Engineer: The target is an ArsR/SmtB family transcription factor from Brucella pseudogrignonensis: MILQILRAFCPSNNLNCETDVSLKSLVNDPKSLTEFSDTLQGLANSHRLAIISRLQDREMSVGDLAKDLEISPSSLSRHLAKLKEAGFVTIRSDGKNRIYAANKHAIAYFATRLRVLLNNSTR

The starting antibody Fv, numbered sequentially along each chain, is: VH: QVQLQQPGAELVKPGASVKMSCKASGYTFAGQIITWVKQRPGQGLEWIGDILMVAGVTNYNEKFKSKATLTVDTSSSTAYMQLRSLTSEDSAVYYCARSRLERGGQIGPLDYWGQGTSVTVSS VL: DIVLTQSPVSLAVSLGQRATISCRASESVFDDDDDYMYWYQQKPGQAPKLLIYRNSNLYSGIPARFSGSGSRTDFTLTIHPVEADDVATYYCQQHDGNRLTFGGGTKLEIK

Folding the sequences together gives this model.
């Protein structure tokens, strides 16, 4: 079922298809697995998971996040940078403040690809 | 031959709701996002929101959160938008367009557009 | 939200001449080595059509007389030479990963 859904979205030899989420492509391409693993490592920290959880509910400034998570603003800024590099947060300005939000589409897409990889739906 | 098929016109009464479709056909892909855009007669383009087809996850323009609901039927590659509590201000052409989720969480261009659904709210 | 301000609101250009359309963003749209600015053409009664992606890249099938330039907050769509088929309204657009905004549009007419 999940594999059929993914095939419907990205048929082979489509020039407009830049992302290949088929299990075959992900598993058999070392570069794609490395990139996926690097993205996964962006979430592999308790503070970064907590940040994502908070940001699913609302946008927050660095100061508000730091207070809520009870960590220093400088430590939080480093975690936010890693989440940004992985594509899991977006940033906008609100006057002098930088406001972070979860990148809902990127997170959901990553979760879908992880589920396909782990469920071994191609057996 | 990517196509986004939309119904041509809807005539509705004030206070009612309307649900319109956007059926994607041709080459599709994982990470496909359907974006909805409003254009009143003689006016510019206004973003309503978007939805990740594979997961049904949505983002909305705050202005439209109480007006529009975006859904998807992944098995038929069809996105839907429901507009509620219609007033004359909702009389417009409503386009669906697609984009893709790219590396790093960036969103690509609106590379294909439906022909639009003309909604007329009239007593 | 990133506000996109287009100028002029309208312009009239003689056939064969240069049309220049400006889009100014309230914040930089630069991210990951690219400027995430997009340009669309909309002819009367039609859906918009993609012209330029990521500032300066010409979309497939679009004539080379269309070009995009600029960086960060200041962007320009150039049409040279202008042809009769270019009568349309032109929109700039950005997307920051969550929110999308359009410029107000610039109507091009032939003198």
């Amino acid at each position: 079922m999940i594999l059929q859904i993914l095939r419907a979205f990205c048929p082979s030899n489509n020039l407009n298809c830049e992302t290949d989420v088929s299990l075959k492509s992900l598993v058999n391409d070392p570069k794609s697995l490395t990139e996926f693993s690097d993205t996964l490592q962006g979430l592999a920290n308790s503070h970064r998971l907590a940040i994502i959880s908070r940001l699913q509910d609302r946008e927050m400034s660095v100061g508000d996040l730091a207070k809520d998570l009870e960590i220093s603003p400088s430590s939080l800024s480093r975690h936010l940078a890693k989440l940004k590099e992985a594509g899991f947060v977006t940033i906008r300005s609100d006057g002098k403040n930088r406001i972070y939000a979860a990148n809902k589409h990127a997170i959901a897409y990553f979760a879908t690809r992880l589920r396909v990889l782990l469920n071994n739906s191609t057996r | 031959q990517v196509q986004l098929q939309q119904p041509g016109a809807e005539l509705v009464k004030p206070g009612a709701s309307v649900k319109m479709s956007c059926k994607a056909s041709g080459y599709t892909f994982a990470g496909q996002i359907i974006t909805w855009v409003k254009q009143r007669p003689g006016q510019g383009l206004e973003w309503i929101g978007d939805i990740l087809m594979v997961a049904g996850v949505t983002n909305y323009n705050e202005k439209f959160k109480s007006k529009a609901t975006l859904t998807v039927d992944t098995s038929s590659s069809t996105a839907y938008m429901q507009l509620r509590s219609l007033t004359s201000e909702d009389s417009a052409v409503y386009y669906c367009a697609r984009s893709r989720l790219e590396r790093g969480g960036q969103i690509g261009p609106l590379d294909y557009w439906g022909q639009g659904t003309s909604v007329t709210v009239s007593s | 939200d990133i506000v996109l301000t287009q100028s002029p609101v309208s312009l009239a250009v003689s056939l064969g001449q240069r049309a220049t359309i400006s889009c100014r963003a309230s914040e930089s749209v630069f991210d990951d080595d690219d400027d995430y600015m997009y340009w669309y053409q909309q002819k009367p009664g039609q859906a918009p059509k993609l012209l330029i992606y990521r500032n300066s890249n010409l979309y497939s099938g679009i004539p080379a007389r269309f070009s995009g330039s600029g960086s960060r907050t200041d962007f320009t769509l150039t049409i040279h030479p202008v042809e009769a088929d270019d009568v349309a309204t032109y929109y700039c657009q950005q997307h920051d990963g969550n929110r999308l905004t359009f410029g107000g549009g610039t109507k091009l007419e032939i003198k």

Analyst: All structures and binding outcomes here are computed predictions, and none has been measured.

Engineer: Is the first trial, light D33W, a gain, a loss or neutral for binding?

Analyst: Neutral, by prediction. Neither aspartate nor tryptophan at this CDR-L1 position holds a steady contact. The pose shifts and heavy R103 meets target L6, without evident benefit, so the parent stays.

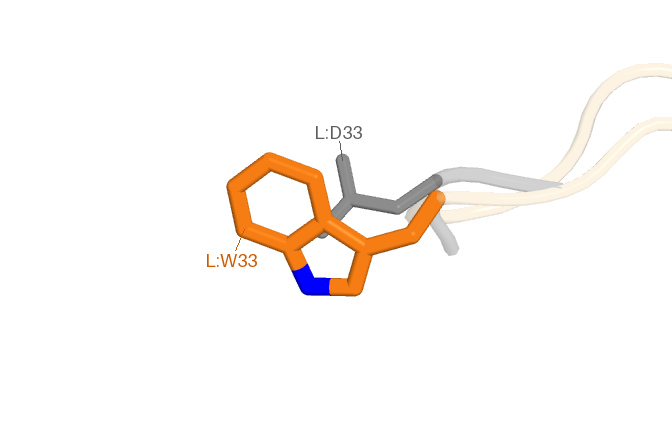
Light D33W, old side chain gray and new orange, with the old binder laid onto the new pose and no target residue (blue elsewhere) near enough to draw. Only one of the repeated predictions is pictured each time, with dashes for its possible hydrogen bonds; some don't hold up in repeat predictions, and the text doesn't count them.

Engineer: In what direction, if any, would heavy M53I with heavy R98N move binding?

Analyst: It is predicted to stay put. These positions, in CDR-H2 and CDR-H3, have no lasting contact before or after. In the shifted pose, light R99 gains a salt bridge to target E59 but approaches the like charge of target R92, effects that may cancel.

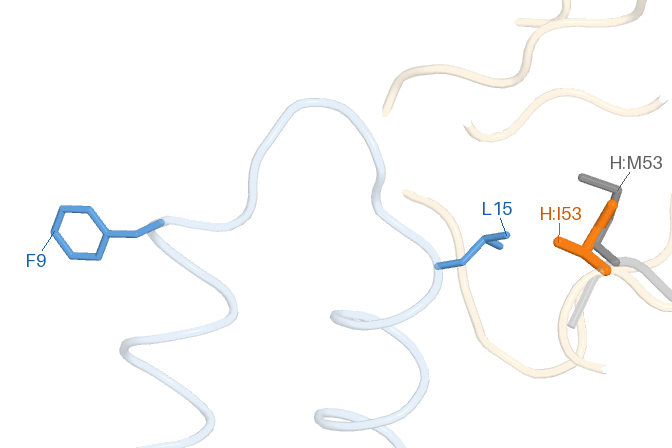
Heavy M53I with target F9 and L15.

Engineer: What would you anticipate from heavy D50V?

Analyst: A steep predicted decline. This CDR-H2 aspartate hydrogen-bonds to target H105, which a valine side chain cannot do. The variant has no reliable pose, so the lost bond is only the likely cause.

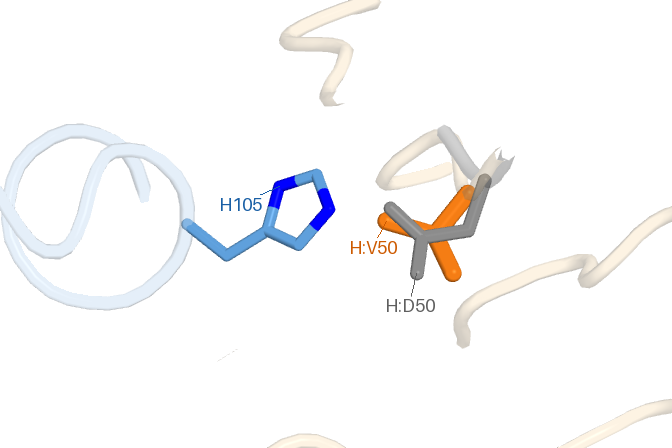
Heavy D50V laid onto the parent's pose, with target H105.

Engineer: Are heavy V54W, heavy N59H and light N98E together an improvement or a regression?

Analyst: A large predicted regression. In the parent's CDR-H2, V54 rests against target Y109 and T112, while N59 grazes target K104 and H105. Light N98, in CDR-L3, hydrogen-bonds to target T90 and the A102 backbone. Tryptophan may crowd its site, and glutamate lacks asparagine's hydrogen-bond donor, but the variant cannot be placed reliably and no swap can be singled out.

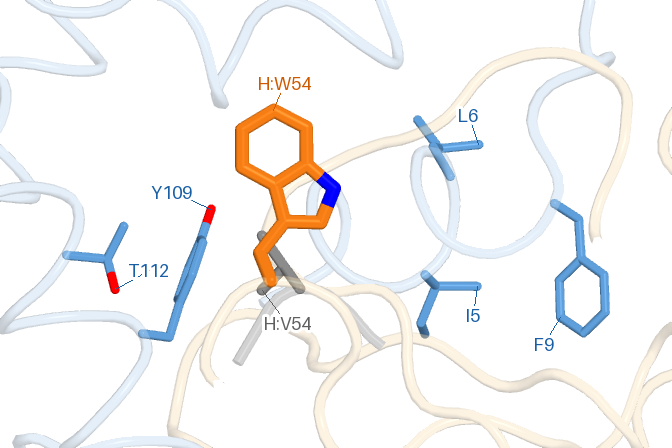
Heavy V54W with target I5, L6, F9, Y109 and T112.

Engineer: How would you describe the impact of heavy Y27H, T28S and R98F?

Analyst: Negligible, the predictions suggest. In CDR-H1, position 27 loses its contact with target P11, and 28 stops brushing target C10, N14 and C17. Heavy 98 remains unengaged. Those CDR-H1 contacts appear dispensable.

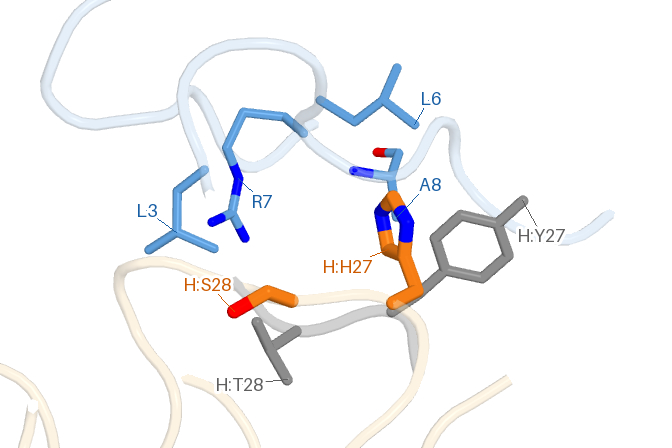
Heavy Y27H and T28S with target L3, L6, R7 and A8, the old binder laid onto the new pose.

Engineer: Gain, loss or neutral for heavy R100S?

Analyst: Neutral, as modelled. This CDR-H3 arginine only skims target C17, and serine has no steady partner, so the long charged side chain probably contributes little.

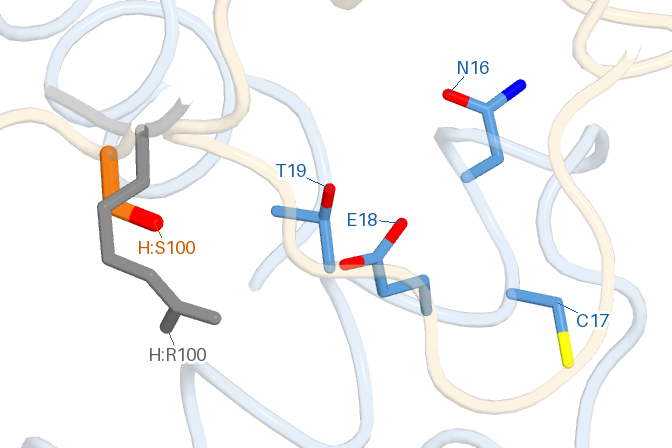
Heavy R100S with target N16, C17, E18 and T19.

Engineer: Which way would heavy L52E, V54A and G105D move binding?

Analyst: Sharply downward, by prediction. In the parent, heavy L52 and V54 cover a target helix at H105, A108, Y109 and T112, while the backbone of heavy G105, in CDR-H3, hydrogen-bonds to target N103. Burying a charge, shrinking a hydrophobic contact or replacing a flexible glycine could each hurt. With simultaneous swaps and no trustworthy pose, the cause stays open.

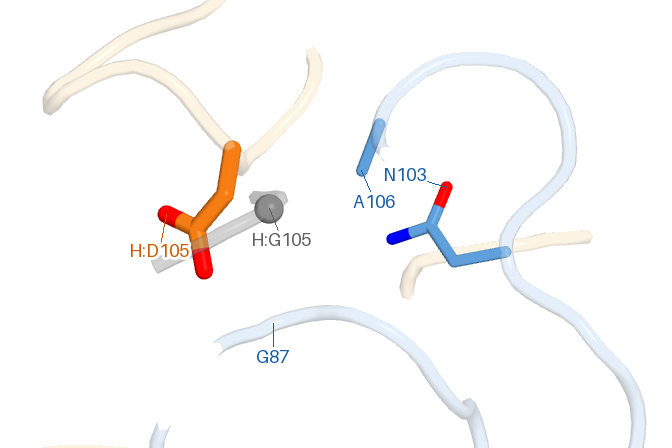
Heavy G105D laid onto the parent's pose, with target G87, N103 and A106.

Engineer: What would you expect from heavy G31S with heavy I33S?

Analyst: A decline in computed binding. In CDR-H1, S31 sits more fully against target Y109 than glycine does, but S33 hardly reaches target H105, which isoleucine covers. Heavy L101 also loses target A106 as the pose shifts. Thinner nonpolar cover around target H105 is a plausible cause, though the swaps are not separated.

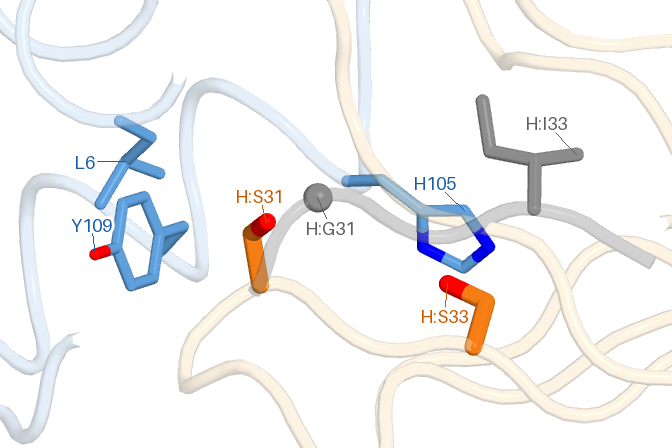
Heavy G31S and I33S with target L6, H105 and Y109.

Engineer: Do heavy D50H, L52K and N59G improve on the parent or regress?

Analyst: They are predicted to regress severely, with no dependable pose. All three parent residues meet target H105: D50 by a hydrogen bond, L52 by close packing and N59 faintly. Removing the acid and putting lysine against the nonpolar surface of target A108 and Y109 probably suits this helix poorly.

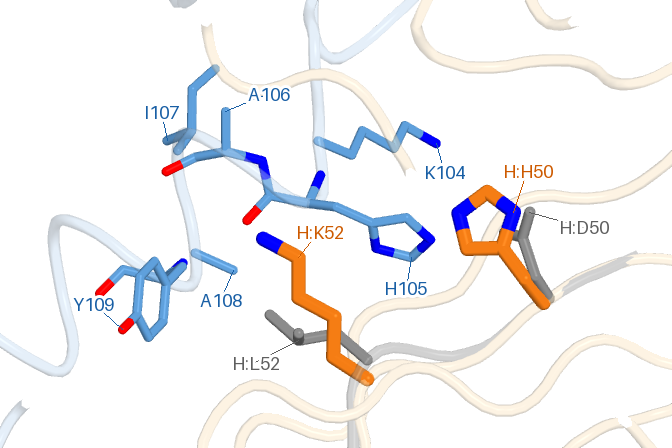
Heavy L52K and D50H laid onto the parent's pose, with target K104 through Y109.

Engineer: What is the impact of heavy G31N with light F30P?

Analyst: Positive, as predicted, and this becomes the parent. Heavy N31 lies against target Y109, which glycine only grazes. In CDR-L1, P30 nestles against target I91 and R98, whereas phenylalanine has no steady contact. The pose shifts: the light S28 backbone bonds to target S93, light R99 pairs with target E59, and light D34 replaces light D31 as the salt-bridge partner of target K84. Both swaps add contact, and proline may stiffen its loop, but neither earns sole credit.

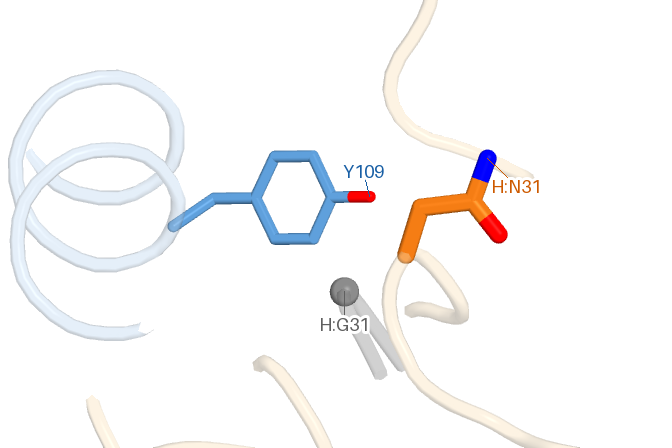
Heavy G31N with target Y109.

Engineer: How would you label heavy L101H: gain, loss or neutral?

Analyst: A predicted loss. Both side chains at this CDR-H3 position touch target H105, A106 and Y109. In the shifted pose, heavy N31 gains target V21 and heavy D50 leans on target H105, while light S28 and D34 lose their bonds to target S93 and K84. These exchanges don't clearly explain the result; the patch may prefer nonpolar leucine.

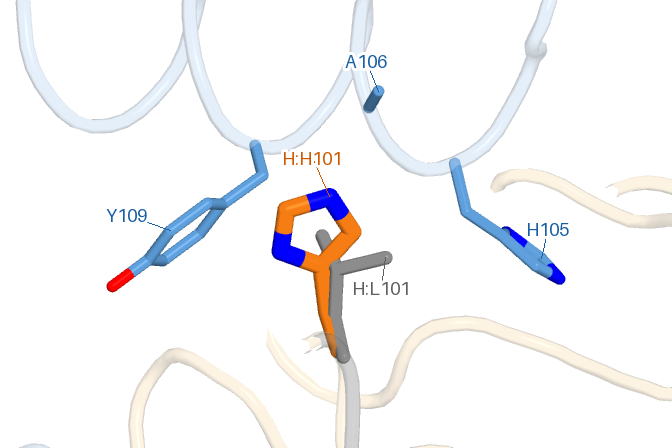
Heavy L101H with target H105, A106 and Y109, the old binder laid onto the new pose.

Engineer: On this parent, in what direction would light D33W move binding?

Analyst: In neither, by prediction, so it is not kept. Tryptophan rests on target K84, where aspartate has no steady contact, but light D34 loses its salt bridge to that lysine and light S28 its bond to target S93. The trade seems even.

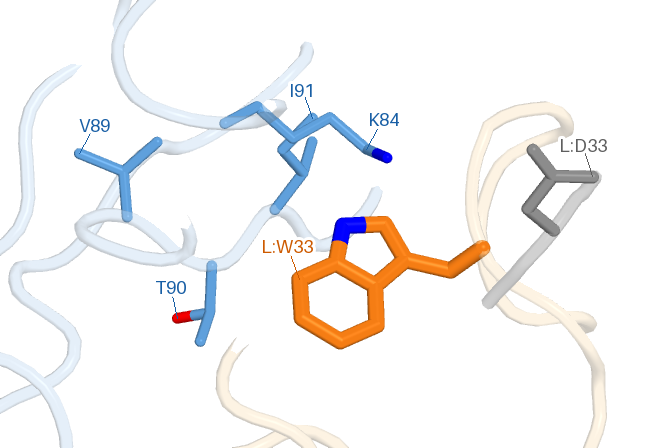
Light D33W with target K84, V89, T90 and I91.

Engineer: What would you anticipate from heavy Y27R, light D33W and light D96E?

Analyst: A predicted improvement, and all three carry forward. In CDR-L3, D96 only brushes target T90 and R92, whereas the longer glutamate lies along target R92 and hydrogen-bonds to the S93 backbone. Light W33 again meets target K84. Heavy 27 gives up a faint touch on target F9 and has no steady partner here. The light S28 and D34 bonds go again, as does light N98's bond to target T90. Since D33W alone is neutral, the gain presumably needs at least one other swap, and the contacts hint at D96E.

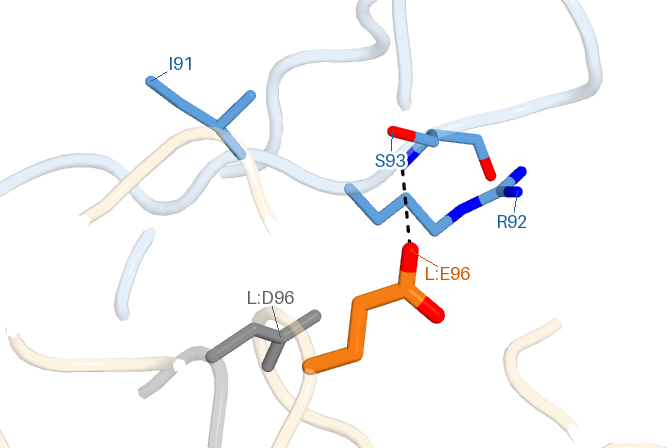
Light D96E with target I91, R92 and S93.

Engineer: Is heavy V57S an improvement or a regression over that parent?

Analyst: An improvement in modelled binding, and it is kept. This CDR-H2 valine touches target K104 and A108, and its backbone bonds to target H105. Serine keeps that bond and the K104 contact, settles against H105 and adds a side-chain hydrogen bond to it. Heavy A55 takes over contact with target A108. A small hydroxyl seems well suited beside the histidine.

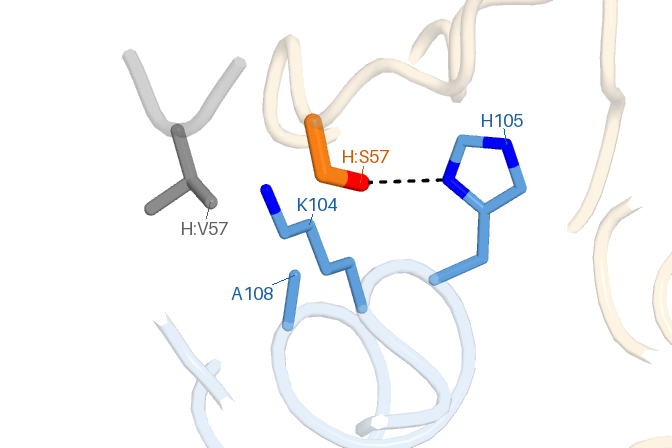
Heavy V57S with target K104, H105 and A108.

Engineer: How would you describe the impact of heavy I51P with light G97V?

Analyst: Strongly negative, by prediction. Heavy 51, in CDR-H2, loses its slight touch on target H105. Light 97, in CDR-L3, trades a backbone-to-backbone hydrogen bond with target I91 for contact with target T90 and N103. As the pose shifts, heavy N31 and L52 lose target Y109 and heavy I33 loses target H105, although heavy L52 gains target K104 and heavy V54 gains target A108 and A111. Either introducing proline or removing glycine could distort a loop.

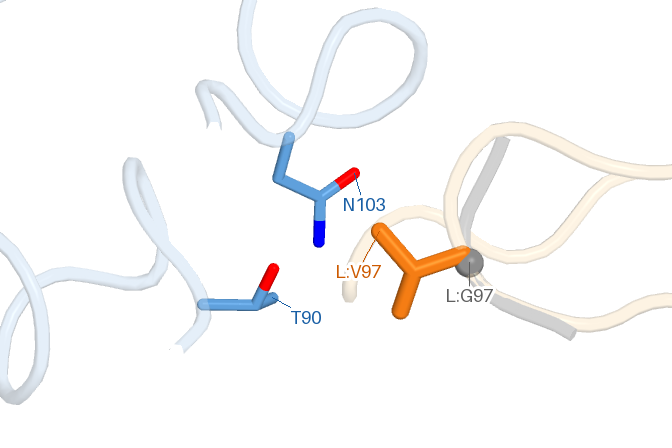
Light G97V with target T90 and N103, the old binder laid onto the new pose.

Engineer: Which design is best overall?

Analyst: The one carrying heavy Y27R, G31N and V57S with light F30P, D33W and D96E. It is predicted to bind far better than the start, through a confidently modelled interface in which heavy R27 now forms a salt bridge with target E18.

Its sequence is: VH: QVQLQQPGAELVKPGASVKMSCKASGRTFANQIITWVKQRPGQGLEWIGDILMVAGSTNYNEKFKSKATLTVDTSSSTAYMQLRSLTSEDSAVYYCARSRLERGGQIGPLDYWGQGTSVTVSS VL: DIVLTQSPVSLAVSLGQRATISCRASESVPDDWDDYMYWYQQKPGQAPKLLIYRNSNLYSGIPARFSGSGSRTDFTLTIHPVEADDVATYYCQQHEGNRLTFGGGTKLEIK

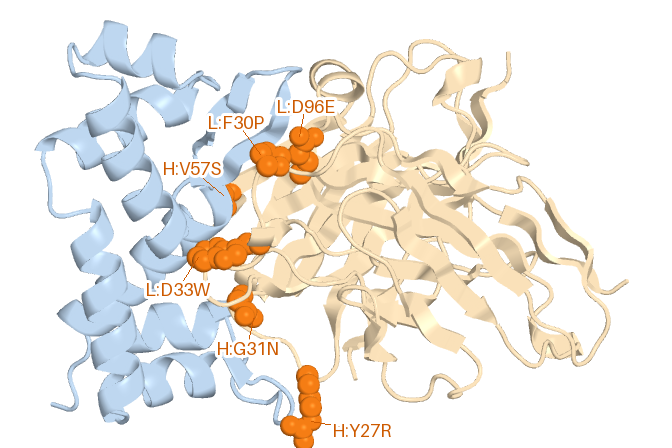
The whole final complex, target pale blue and binder pale orange, with side chains that differ from the start as orange spheres.

Engineer: What does this target want from a binder?

Analyst: The predictions favor a close fit around target H105 and Y109. That means nonpolar side chains at heavy 33, 52, 54 and 101, with aspartate at heavy 50 and serine at heavy 57 hydrogen-bonding to the histidine. Single swaps support heavy 50, 57 and 101; the other preferences are inferred from combined swaps and contacts, including asparagine at heavy 31 against the tyrosine.

Along the target strand from T90 to S93, they favor proline at light 30, glutamate at light 96 and the backbone pairing of light G97. They argue against removing the heavy 50 acid, putting polar or charged residues into the nonpolar patch, or altering backbone freedom at heavy 51 and light 97 together.